The target was a ubiquitin-like protease family profile domain-containing protein from Physalacriaceae, possibly a single domain of it: MSSDTTAVPIIVAQYSLRIHPRRTEHWSLAILYSLNEVEIHEVQGMLDTFHYETFRKSTSFLRSVTLCGGCHVGSIPYNLLDAVRKALKDVPVVRHDESWDCQTWVVHALRSLRDFGIIFAHINEARIRQELAEDRERWENGEDAVYERLYGESN

The starting design was a 90-residue minibinder: GFVERLYDMHRELGIERFREEAKKLIEEYAKEGNLEFLRALADFLLAHEDDPEELKRGFQIQFGVDFDSDEEVEDFRAVMLAAIEEELNQ

Folding the sequences together gives this model.
Amino acid sequence: MSSDTTAVPIIVAQYSLRIHPRRTEHWSLAILYSLNEVEIHEVQGMLDTFHYETFRKSTSFLRSVTLCGGCHVGSIPYNLLDAVRKALKDVPVVRHDESWDCQTWVVHALRSLRDFGIIFAHINEARIRQELAEDRERWENGEDAVYERLYGESN
Amino acid sequence: GFVERLYDMHRELGIERFREEAKKLIEEYAKEGNLEFLRALADFLLAHEDDPEELKRGFQIQFGVDFDSDEEVEDFRAVMLAAIEEELNQ
Repeated sequence: MSSDTTAVPIIVAQYSLRIHPRRTEHWSLAILYSLNEVEIHEVQGMLDTFHYETFRKSTSFLRSVTLCGGCHVGSIPYNLLDAVRKALKDVPVVRHDESWDCQTWVVHALRSLRDFGIIFAHINEARIRQELAEDRERWENGEDAVYERLYGESN
Repeated sequence: GFVERLYDMHRELGIERFREEAKKLIEEYAKEGNLEFLRALADFLLAHEDDPEELKRGFQIQFGVDFDSDEEVEDFRAVMLAAIEEELNQ
């Protein structure tokens, strides 16, 4: 993944869940300023308490032991960051609906972000799920799946 | 749920009383045949040993409970892990 000094990548980051009653993977959106400076946007909580959270990680993006996928979905020019943050905060959070969760939020958030022209044309939910599933399988086999996906030279 | 019960106890009791009550509750849970769940919970606690930020996030995502500080979640983690490991190593 190459870096543009005037824009930053946005990643769908996938985290393994071992004891969650409804999902085996959690999704978040990661704005990746560098490997050591990442801004996370996600839904936390459970069916009756879902809420939007955003924060800067104090540790490296790749350090999370549960991180098992990373799909590069777009590029955010620096001058659009505030607008993107506002758009993400405004994506509806739905409670008490068993068909809605953290992954649904990400899908809806990416649709909202397309209006900014920052999401790659080839990206859709099916492509994201395909790439993250491949990453998960490699991660389960002991590979550095996220690093290889984002910084590897294979295509 | 089980983790929410322990979370509530941790906030209501002093640390020494919580340690005593958590040990009892975990022993009872193990005797009810929940060793597989306790192992998964221990693995979750161990996965975030050096990362209280990720631990707090994980508790929110997996159990819907909200710790106010790094110190609070690490105290909870330490007590829970000690009690669970005692049961798993019997």

The site spanned several target strands and neighboring loops. The binder's third helix met target R18 and I19, with A40 and L41 against I19 and D43 in a salt bridge with R18. Its fourth helix ran from target K57 and S58, across Y15, E42 and F55, to Q44, G45 and the loop carrying L17 and I19. All structures and all shifts in binding described here were computed predictions, and none was checked by experiment. Each mutant was made from the baseline, meaning the best design up to that point, and compared with it.

The binder replacement Q60R was predicted to leave binding about the same, and the baseline stood. Glutamine, in the fourth helix, had rested on target Q44, hydrogen bonded to H51 and made a backbone-to-backbone hydrogen bond with G45. Arginine kept the packing and the backbone bond while exchanging the H51 bond for one to Q44, apparently an even trade.

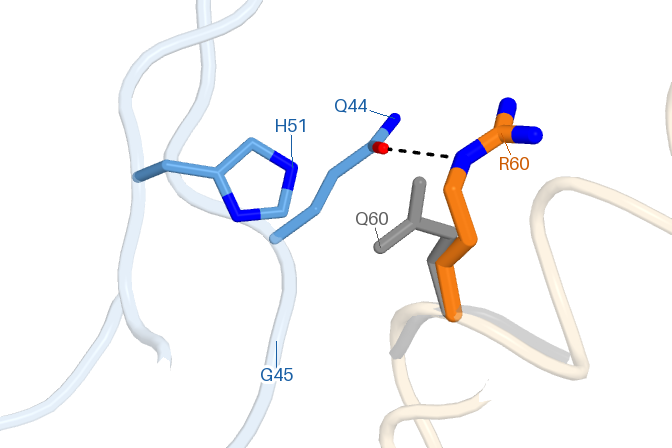
Q60R beside target Q44, G45 and H51, with the old side chain gray, the new one orange and target residues blue. Here and below, any dashes link polar atoms that lie close in one sampled model; the text goes by what most predictions agree on, which may be fewer bonds.

The E54M mutant was expected to be a much weaker binder and was set aside. Glutamate in the fourth helix had formed a salt bridge with target K57, whereas methionine lay against F55 and K57. Binder D51 picked up a bridge to K57, and binder Q62 gained contact with target I19, but neither seemed to make up for the missing charge at position 54.

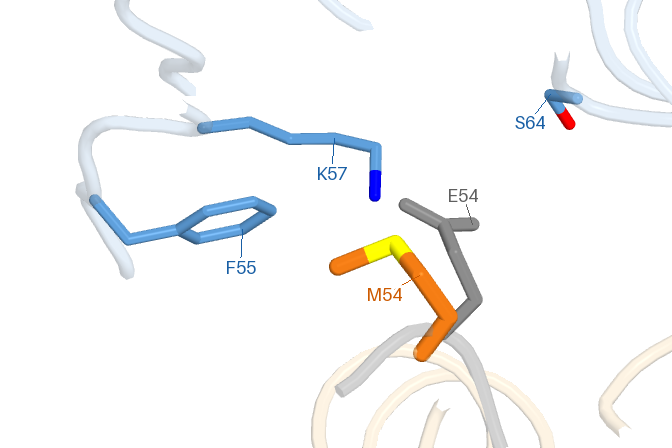
E54M with target F55, K57 and S64.

D50N, in the loop between the binder's third and fourth helices, made no appreciable difference to predicted binding and was not kept. Neither side chain held a steady contact with the target, which suggested that this charge mattered little. Binder D43 also stopped packing against target R18, at no evident cost.

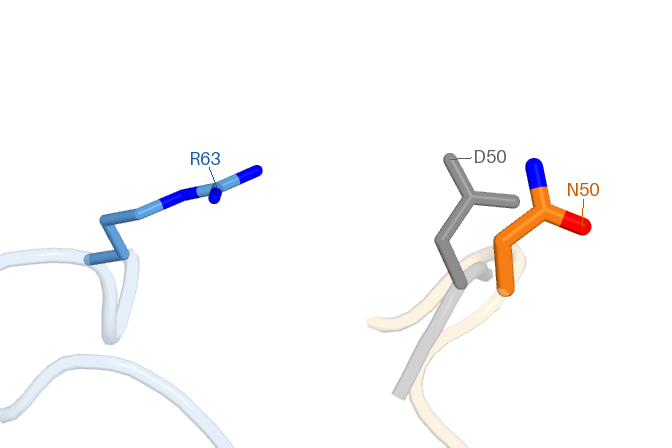
D50N shown with target R63.

Shortening a fourth-helix glutamate with E53D also left predicted binding level with the baseline, which was retained. E53 had hydrogen bonded to both the backbone and the side chain of target S58, and aspartate made no lasting contact. Those bonds therefore appeared dispensable, perhaps because water could satisfy the same groups.

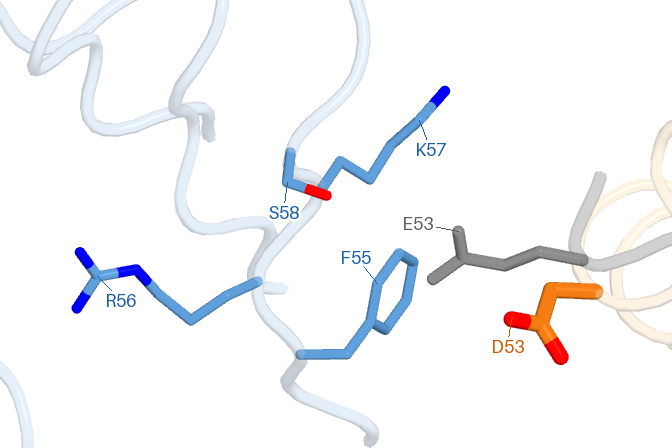
E53D with target F55, R56, K57 and S58.

Q60A was predicted to boost binding and became the new baseline. Alanine gave up the hydrogen bond to target H51 but preserved the contact with Q44 and the backbone bond to G45. No added contact explained the gain. Alanine favors helices and has no flexible side chain to immobilize, so it may have held the same backbone contact at lower cost.

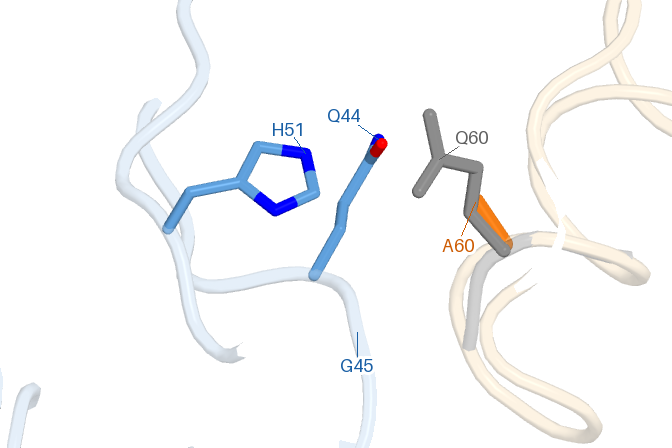
Q60A alongside target Q44, G45 and H51.

With Q62R, in the fourth helix, the design was expected to be a far weaker binder, and the replacement was dropped. Glutamine had leaned on target L17 and hydrogen bonded to the backbone of I19. Arginine touched both residues but bonded to the backbone of S16 instead, while binder E53 lost its bonds to target S58. The longer, positively charged side chain probably fitted this loop poorly.

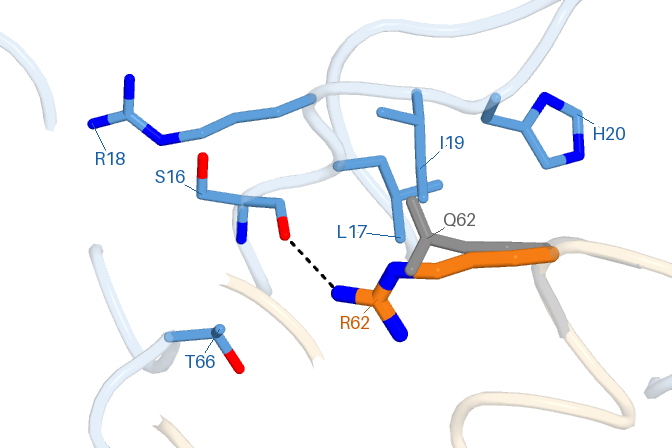
Q62R with target S16 through H20 and T66.

E53L had essentially no effect on predicted binding, so glutamate stayed. Leucine replaced the hydrogen bonds to target S58 with packing against F55 and K57. Together with the aspartate mutant, this suggested that position 53 could accept quite different side chains without needing a particular partner.

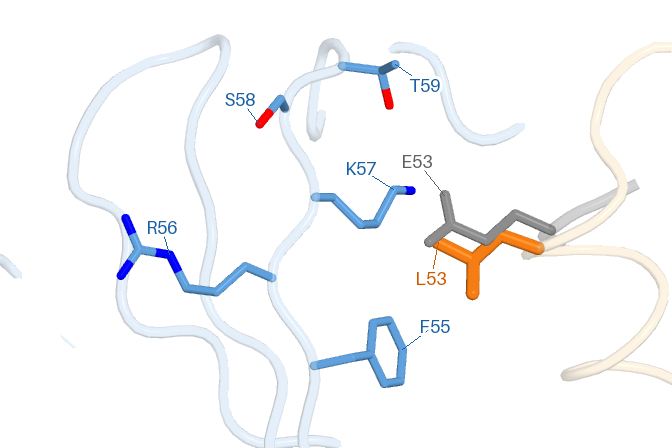
E53L beside target F55 through T59.

Proline at the same position, E53P, was predicted to diminish binding and was not adopted. It had no stable target contact. Binder F37 and Q62 gained packing against target I19, but Q62 lost its hydrogen bond to that residue's backbone. Since aspartate and leucine had shed the S58 bonds harmlessly, the likelier cause was proline's constraint on the backbone, which may have shifted the fourth helix.

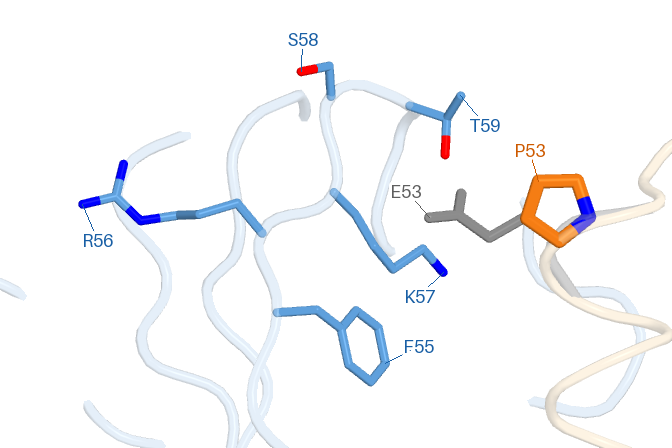
E53P and target F55 through T59.

The R57W mutant was expected to be a weaker binder, leaving the baseline in place. Arginine, in the fourth helix, had lain against target Y15 and F55 and formed a salt bridge with E42. Tryptophan contacted all three and hydrogen bonded to E42, but could not pair with its charge. Several contacts appeared elsewhere, including a bridge from binder D51 to target R63, while binder I61 lost target Q44 and binder E53 lost its bond to the S58 backbone. Either the missing charge or the bulky ring could have been responsible.

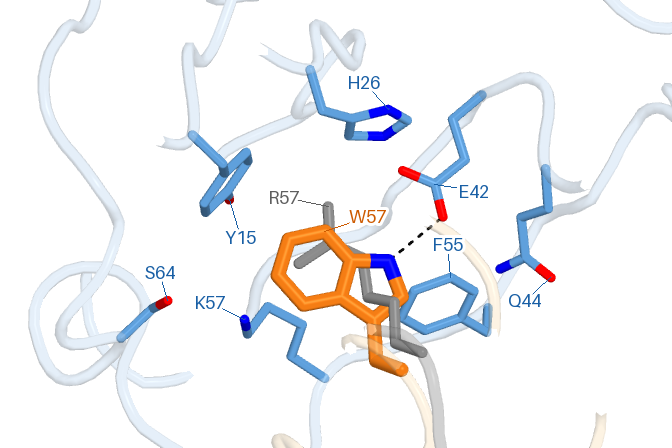
R57W among target Y15, H26, E42, Q44, F55, K57 and S64.

A60M was predicted to diminish binding, and alanine was retained. Methionine kept the Q44 contact and the G45 backbone bond and added packing against target G45 and H51. Binder F37 and Q62 also settled against target I19, but the hydrogen bonds from binder E53 to S58 and from Q62 to I19 disappeared. Glutamine, arginine and methionine had now all fared less well than alanine, suggesting that a small side chain suited this close approach of the two backbones.

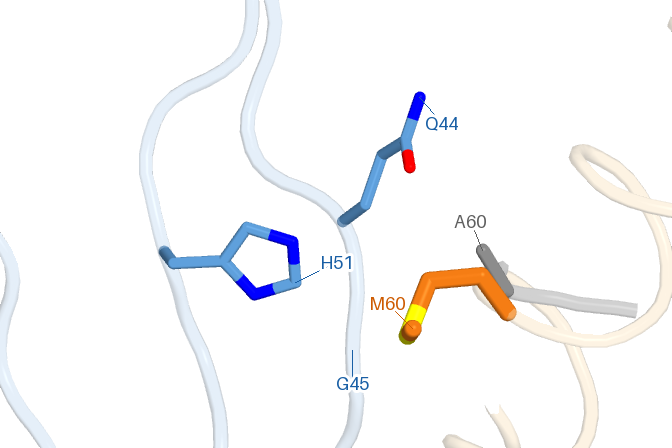
A60M with target Q44, G45 and H51.

G58M was expected to make a stronger binder and was carried forward with Q60A. Glycine had made no steady contact, and methionine only grazed target S16, L17 and T66. The clearer changes lay elsewhere: binder H48 met target V65, binder D50 made a backbone hydrogen bond with target R63, and binder E54 packed against target S64. Replacing a flexible glycine may have steadied the fourth helix and helped seat its neighbors against this target loop.

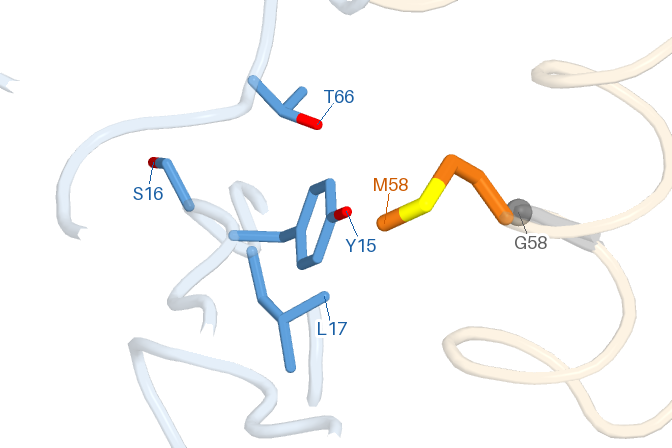
G58M near target Y15, S16, L17 and T66.

F63A was predicted to boost binding and joined the baseline. The fourth-helix phenylalanine had rested on target I19, whereas alanine only brushed M46. Meanwhile, binder A47 gained contact with target V65. Removing the ring may have let the binder settle more favorably across the site, although the local contacts alone did not account for the improvement.

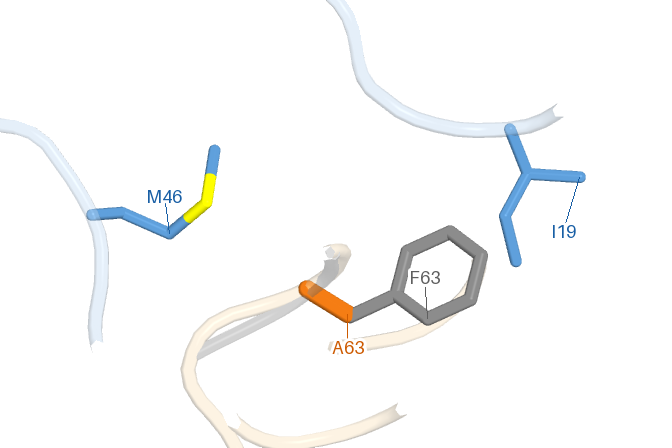
F63A with target I19 and M46.

The Q62D mutant was expected to be a weaker binder and was passed over. In this baseline, glutamine contacted target L17, I19 and H20 and hydrogen bonded to the backbones of R18 and I19. Aspartate added a bond to the H20 backbone but no longer packed against that residue, and binder I61 lost contact with target L17. Given the arginine result as well, the loop seemed to prefer glutamine's length and neutral amide.

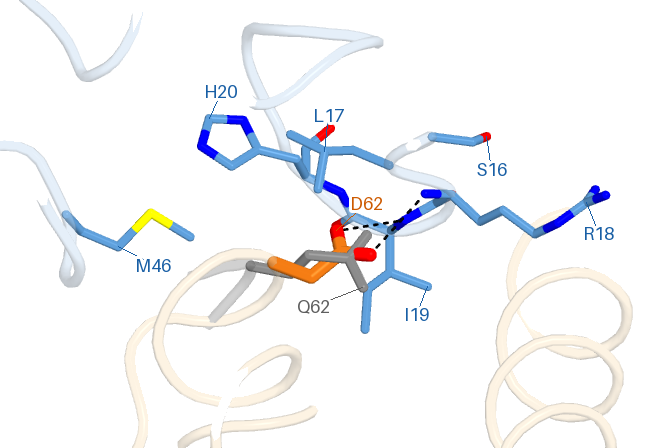
Q62D beside target S16 through H20 and M46.

E54P was predicted to diminish binding sharply and was discarded. Glutamate had been bridging to target K57 while both packing against and hydrogen bonding to S64. The mutant could not be placed reliably on the target, so its contacts were unknown. Proline removed the charge, as methionine had, and may also have distorted the helix.

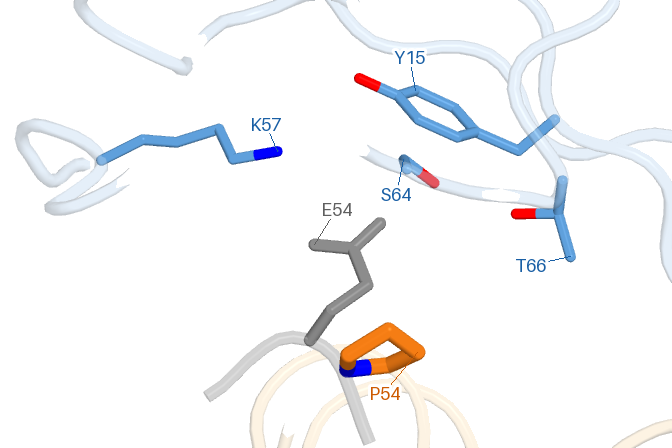
E54P laid onto the earlier design's pose, with target Y15, K57, S64 and T66.

H48N, in the third helix, was expected to give a weaker binder, so histidine remained. Its ring had lain against target V65, which asparagine scarcely reached, and binder A47 lost its V65 contact too. New contacts from binder V3 to target I19 and P21, and from binder E4 to target M46, apparently did not compensate. This pointed to a useful role for covering the nonpolar V65.

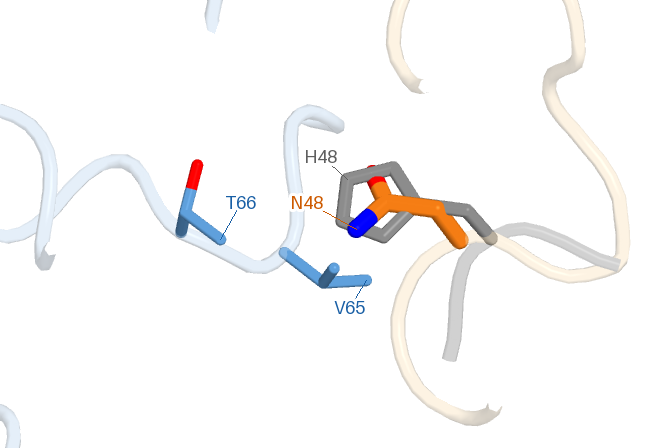
H48N with target V65 and T66.

Predicted binding was about unchanged by D50E, which was not taken up. Neither acidic side chain engaged the target steadily, in keeping with the tolerance seen for asparagine in this loop position. Binder A47 again lost target V65, suggesting that this loss alone had not explained the H48N result.

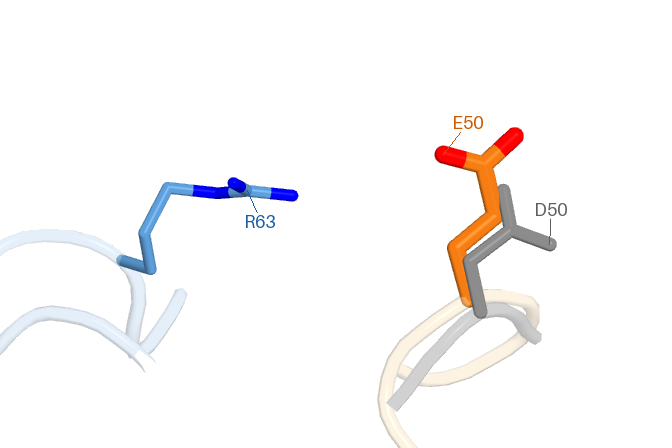
D50E alongside target R63.

The neighboring loop replacement D51T was predicted to diminish binding and was left out. Aspartate had made only glancing contact with target T59 and R63, and threonine made none that persisted. Such sparse contacts did not explain the outcome. Longer-range attraction to the target's basic residues, or an effect on the shape of the binder's loop, remained possible.

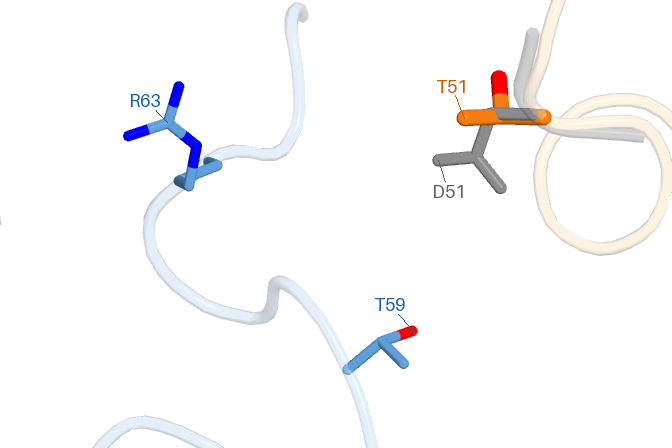
D51T with target T59 and R63.

The I61H mutant was expected to be a much weaker binder and was rejected. Isoleucine in the fourth helix had nestled against target L17, H26 and Q44, while the histidine version yielded no dependable bound arrangement. A flat, polar ring was probably a poor substitute for a branched hydrocarbon in that space.

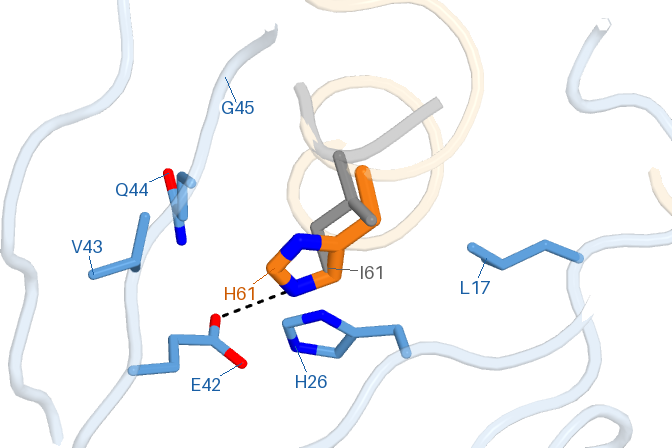
I61H among target L17, H26 and E42 through G45.

The best design overall combined Q60A/G58M/F63A. It was expected to be a far stronger binder than the starting design, and its interface was predicted with confidence.

Its sequence was: GFVERLYDMHRELGIERFREEAKKLIEEYAKEGNLEFLRALADFLLAHEDDPEELKRMFAIQAGVDFDSDEEVEDFRAVMLAAIEEELNQ

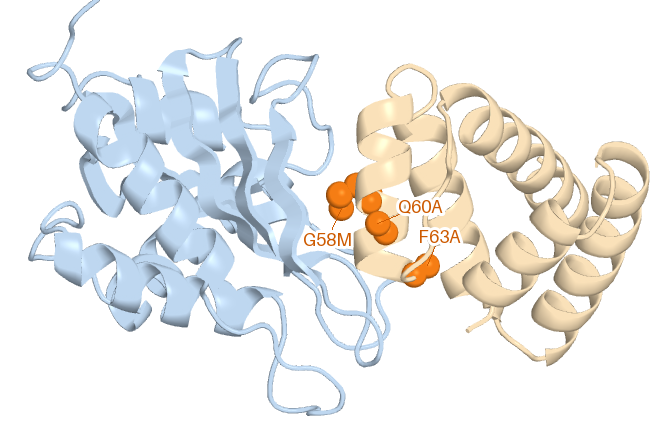
The whole final complex, with the target pale blue, the binder pale orange and the side chains that differ from the start as orange spheres.

Taken together, the predictions favored an interface carried by the binder's fourth helix. They called for glutamate at 54 to meet target K57 and S64, and arginine at 57 to pair with target E42 beside Y15 and F55. They also favored nonpolar isoleucine at 61 against target L17, H26 and Q44, and neutral glutamine at 62 to bond with the backbone of target R18 and I19. Around these, methionine was preferred to glycine at 58, and alanine to the larger residues tried at 60 and 63.

On the third helix, histidine at 48 was favored over asparagine against target V65. Binder F37, L41 and F44 covered target I19, and D43 paired with target R18, although none of those positions was varied. Binder position 50 tolerated conservative changes and 53 accepted aspartate or leucine, while 51 did better as aspartate than as threonine. The predictions argued against proline at 53 or 54, loss of the charges at 54 and 57, histidine at 61 and a charged side chain at 62. Extra contacts alone were a poor guide, since several mutants gained them and were still expected to be weaker binders.